User: The target is large ribosomal subunit protein uL24 from Pseudomonadota: MQKIRKNDTVIVIAGNDKGKTGVVQSVDSGRIVVQGINVKNKSIRPNPQTGEKGGHRSVERSIDISNVALYDTQSKEKVRVAVKTLDDGSRVRVNKKTGKTIDGEAK
The starting minibinder is: SEDEEEDERLDDALWDAQDRYVKLLLRILEKGGGSEAEERALERAERRYYRVLRRVRAVKARRAQQ
Where do they meet?

Expert: The binder lays two helices across target strands and loops. Helix 1 runs past the target's Ile13, Lys78 and Arg80, while helix 2 reaches its Ile13, Asp64, Ser66 and Asn67. All structures and binding effects here are computed, not measured, and may be mistaken.

User: Would D12E with V52A make a stronger or weaker binder?

Expert: Stronger, by prediction. On helix 1, Asp12 has no steady partner, whereas the longer Glu12 forms salt bridges with target Arg80 and Lys96. Position 52, on helix 2, makes no lasting contact either way. The added reach may explain the gain, though neither change is tested alone. Both enter the baseline, the best design so far.

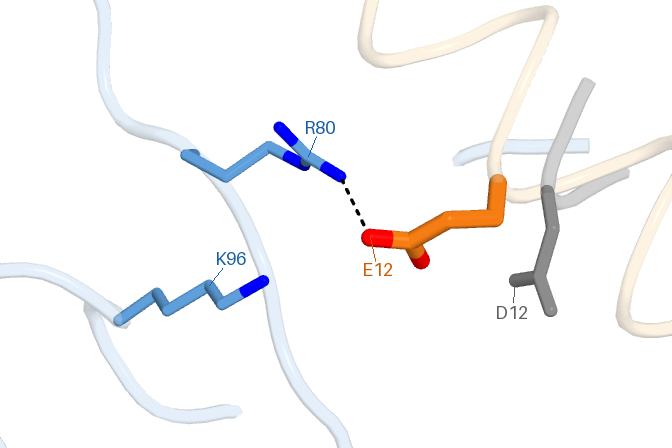
D12E beside target Arg80 and Lys96, with the old side chain gray, the new one orange and target residues blue. In every panel, a dashed line is a polar contact in that particular model; only those that persist from model to model count as bonds in the text.

User: Tell me what W15E does to affinity.

Expert: It raises predicted affinity. Trp15 on helix 1 rests against target Met1, Gln2 and Arg80. Glu15 still touches Arg80 and forms salt bridges with target Lys3 and Lys78, while binder Gln18 gains contact with target Ile13. An acid seems to suit this positive patch better than a bulky ring. The baseline takes Glu15.

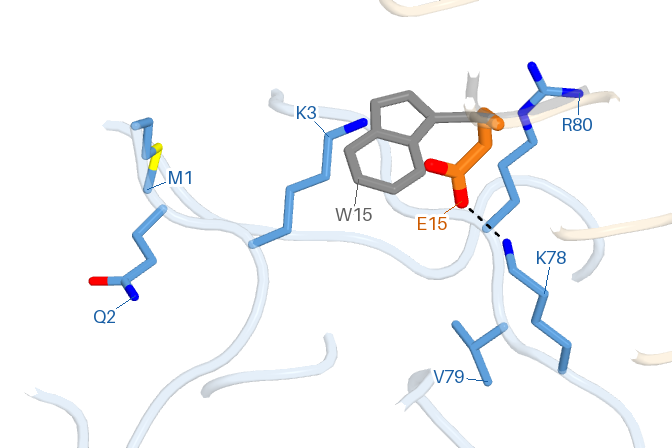
W15E among target Met1, Gln2, Lys3, Lys78 and Arg80.

User: What are D19W and L26F likely to do to binding?

Expert: Likely diminish it greatly. On helix 1, Trp19 lies against target Lys78 and Arg80 but loses Asp19's salt bridges to both. Phe26 keeps the leucine's contacts with target Ile11 and Tyr71 and adds Glu77. Lost charge pairing is a plausible cause, although the larger Phe26 could contribute. Neither is kept.

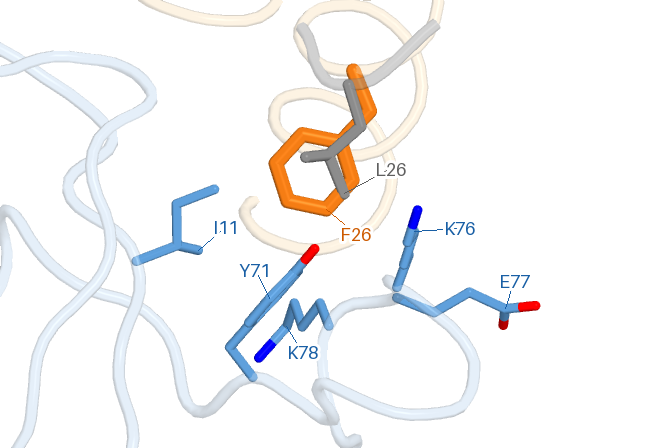
L26F near target Ile11, Tyr71 and Glu77.

User: True or false: E15D with Y21I binds less tightly than the baseline.

Expert: True, it is predicted to bind less tightly. The shorter Asp15 keeps the bridge to target Lys78 but loses Lys3. Ile21, also on helix 1, still touches target Ile13 but lacks the hydroxyl that bonds Tyr21 to that residue's backbone. Binder Val22 and Leu25 slip off Ile13 too. The baseline stands.

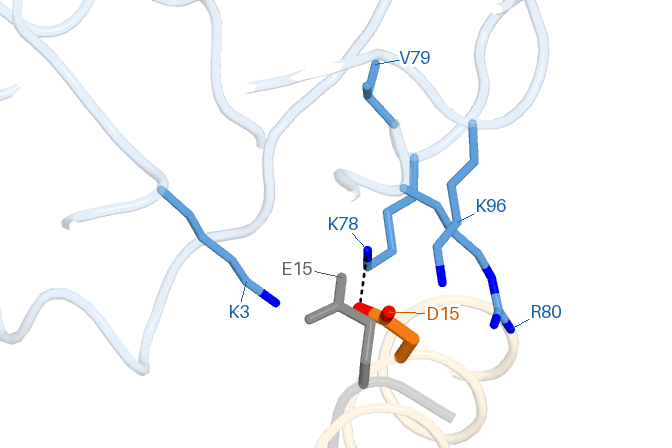
E15D with target Lys3, Lys78 and Arg80.

User: If the step is Y21E plus Y49F, is the binder stronger or weaker?

Expert: Weaker, as modelled. Glu21 only grazes target Ile13 and loses the backbone hydrogen bond. Phe49, on helix 2, keeps a ring against Ile13 but cannot make Tyr49's bond to the backbone of target Ser66. Either loss could matter, and both changes are dropped.

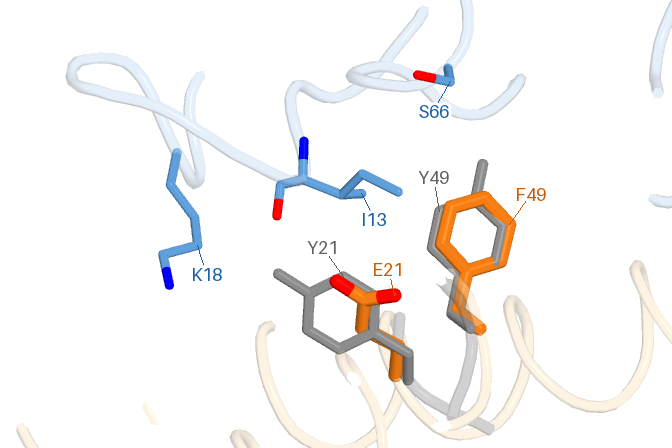
Y49F and Y21E around target Ile13, Lys18 and Ser66.

User: How do V22F and L25R affect affinity?

Expert: They lower predicted affinity sharply. On helix 1, Val22 and Leu25 both cover target Ile13, and touch its Lys78 and Lys18 respectively. The variant cannot be placed reliably, so its contacts are unknown. A large ring might crowd this patch, and arginine might repel Lys18. Neither carries forward.

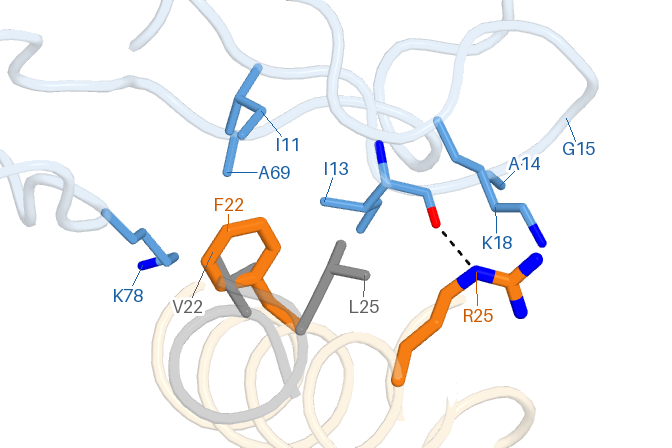
V22F and L25R with target Ile13, Lys18 and Lys78.

User: What is the likely effect of E12Y with D19E?

Expert: Likely diminished binding. In the baseline, Glu12 has a backbone hydrogen bond with target Arg80, which Tyr12 merely brushes. Glu19 keeps a salt bridge to Arg80 but trades the one to target Lys78 for Lys97. Charge placement may matter, but the two effects cannot be separated. The baseline stays.

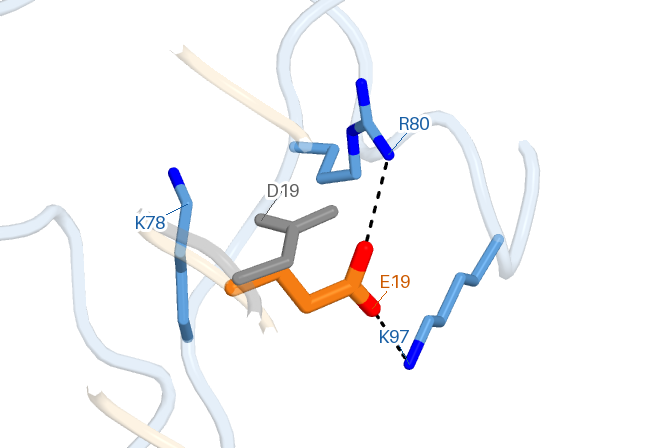
D19E beside target Lys78, Arg80 and Lys97.

User: True or false: Y50F with A58R loosens binding.

Expert: False; predicted binding is roughly equal. On helix 2, Tyr50 hydrogen-bonds to target Asn67, whereas Phe50 leans on target Ala14, perhaps an even trade. Position 58, further along that helix, has no stable contact before or after. Neither change is adopted.

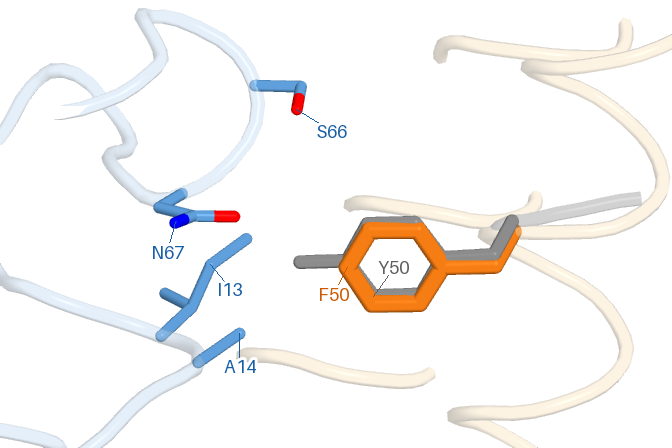
Y50F near target Ala14 and Asn67.

User: Would you call Y49T a stronger or weaker binder?

Expert: Much weaker, by prediction. Tyr49 presses on target Ile13 and bonds to the backbone of target Ser66, and the small Thr49 does neither. Binder Gln18 also loses its hydrogen bonds to target Val68 and Lys78. As a lone change, this suggests that the tyrosine supports the neighboring interface too. Tyr49 stays.

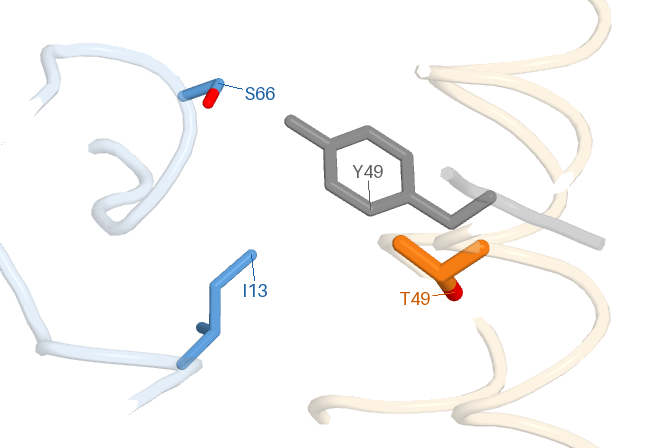
Y49T with target Ile13 and Ser66.

User: Tell me what Q18A plus Y21R does to affinity.

Expert: It lowers computed affinity greatly. Gln18, on helix 1, touches target Ile13 and Lys78 and hydrogen-bonds to Lys78 and the Val68 backbone. Ala18 retains only the packing against Lys78. Arg21 reproduces the tyrosine's contacts with Ile13, although that does not show it is harmless. Both are discarded.

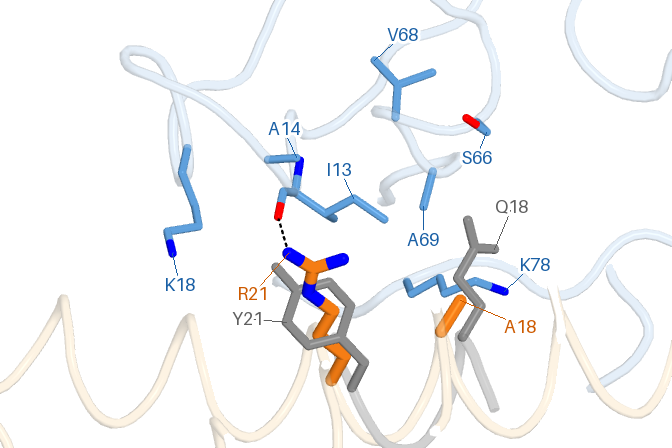
Q18A and Y21R among target Ile13, Val68 and Lys78.

User: What is E12Y with Y21R likely to do?

Expert: Likely weaken binding a great deal. Tyr12 again gives up the bond with target Arg80. Arg21 keeps its hold on target Ile13, but binder Tyr49 loses contact with that residue. Both steps containing Arg21 fare badly, so a flexible, charged chain may replace the ring poorly, though neither isolates it. The baseline holds.

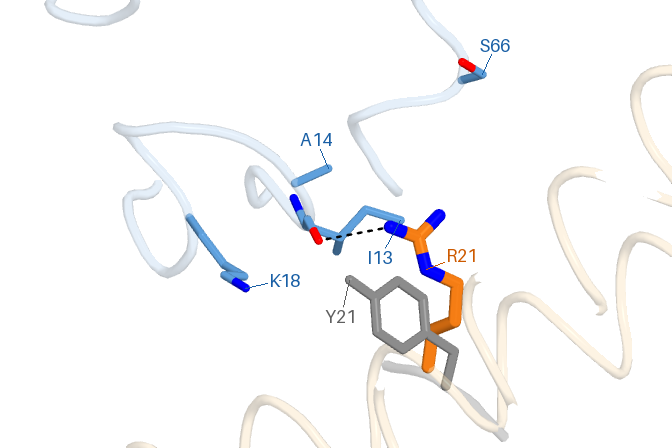
Y21R near target Ile13, Ala14, Lys18 and Ser66.

User: True or false: E12D with Y49D binds less tightly than the baseline.

Expert: True, looser binding is expected. Asp12 swaps the bond with target Arg80 for a salt bridge to target Lys96. Asp49 hardly reaches target Ile13 and loses the Ser66 bond, again suggesting that the tyrosine matters. The contacts do not explain why this costs less than Y49T. Neither change is kept.

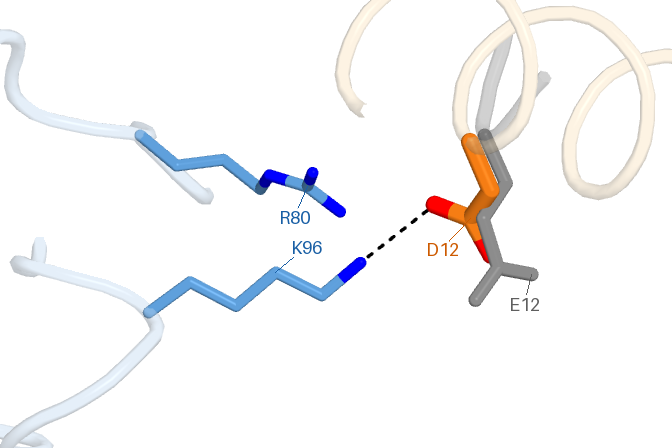
E12D beside target Arg80 and Lys96.

User: With E2P and R55H, is the result stronger or weaker?

Expert: Stronger, as computed. Binder position 2, on helix 1, and position 55, on helix 2, have no steady target contact before or after, so the contacts leave the gain unexplained. Both changes join the baseline.

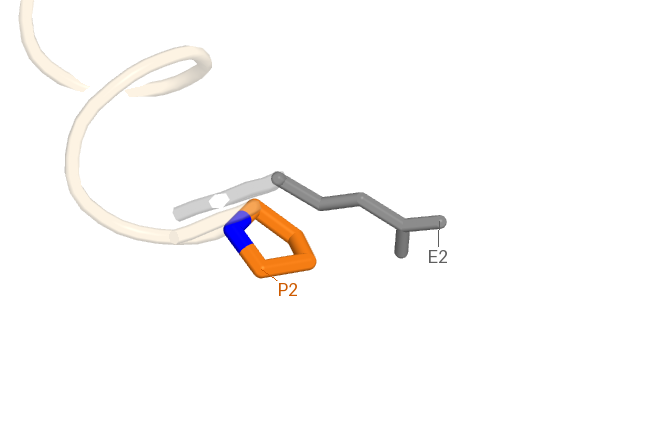
E2P, with no target residue close enough to be drawn.

User: What does E30R do to affinity?

Expert: It leaves predicted affinity about unchanged. Glu30 on helix 1 has no regular partner, while Arg30 hydrogen-bonds to target Tyr71 and the backbone of target Lys76. Binder Leu26 loses contact with target Glu77, which may offset the new bonds. The baseline keeps Glu30.

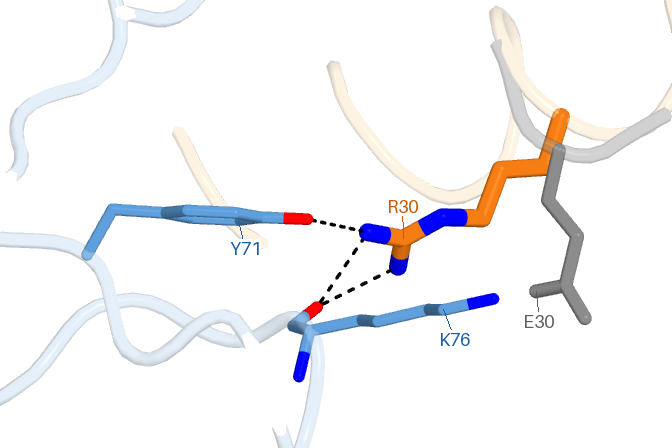
E30R with target Tyr71 and Lys76.

User: What's E36P likely to do to binding?

Expert: Likely nothing. Neither Glu36 nor Pro36 engages the target steadily. The position lies early in helix 2, where proline is often tolerated. The change is not carried forward.

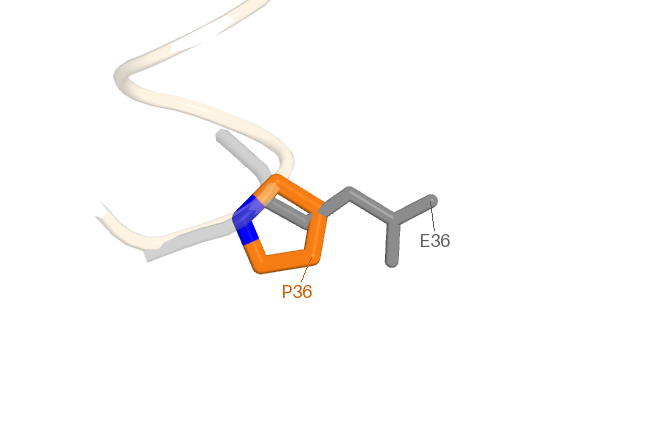
E36P, with no target residue near enough to show.

User: True or false: V22Q with Y50L binds less tightly than the baseline.

Expert: True, far less tightly by prediction. In the baseline, Val22 sits against target Ile13 and Lys78, and Tyr50 bonds to target Asn67. The variant has no dependable modelled placement, as with the earlier pair containing V22F. That hints that position 22 needs a compact, nonpolar residue, but both steps include a second change. The baseline is retained.

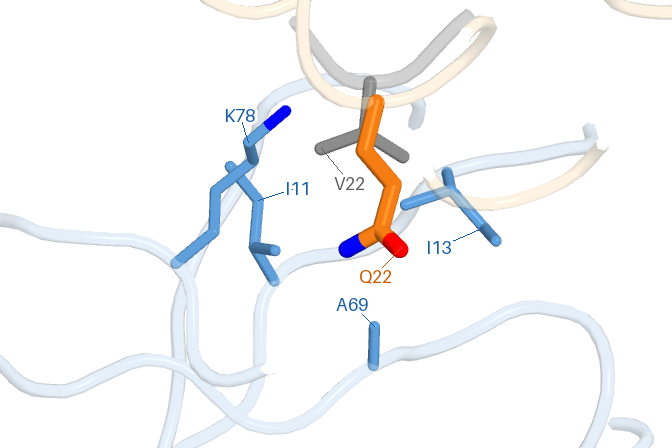
V22Q among target Ile11, Ile13, Ala69 and Lys78.

User: Which design comes out best overall?

Expert: The one carrying E2P, D12E, W15E, V52A and R55H: SPDEEEDERLDEALEDAQDRYVKLLLRILEKGGGSEAEERALERAERRYYRALRHVRAVKARRAQQ
It is predicted to bind far better than the start, with a confidently modelled interface.

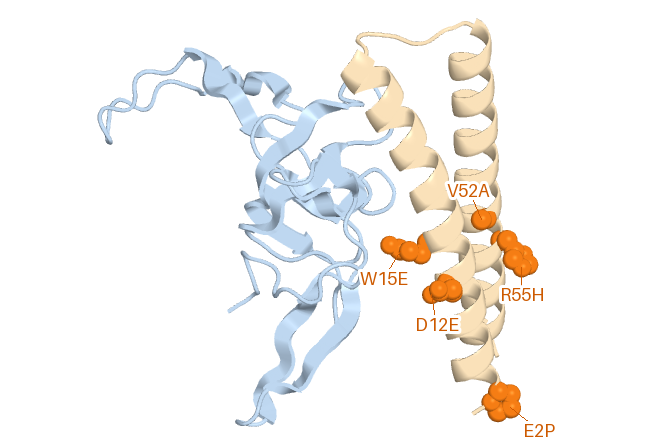
The final complex, with the target pale blue, the binder pale orange and side chains that differ from the start as orange spheres.

User: So what does this target want from a binder?

Expert: The predictions favor acids facing the target's Lys3, Lys78 and Arg80, supplied by binder Glu12, Glu15, Asp16 and Asp19. Glu15 has the clearest support, while Asp16 is never varied.

Around target Ile13, they favor nonpolar Val22 and Leu25, together with Gln18, Tyr21 and Tyr49, three binder residues that combine packing with hydrogen bonds to the target's backbone. Of these five, only Tyr49 is tested alone. At the edges, binder Leu26, Leu29 and Leu53 add packing, Glu46 and Arg57 pair with target Lys18 and Asp64, and position 50 appears to accept tyrosine or phenylalanine.

The predictions argue against short side chains at binder position 49 and bulky aromatics in place of the interface acids. Less certainly, because the changes come in pairs, they disfavor trimming Gln18, replacing Tyr21, or adding bulk or polarity at 22 and 25.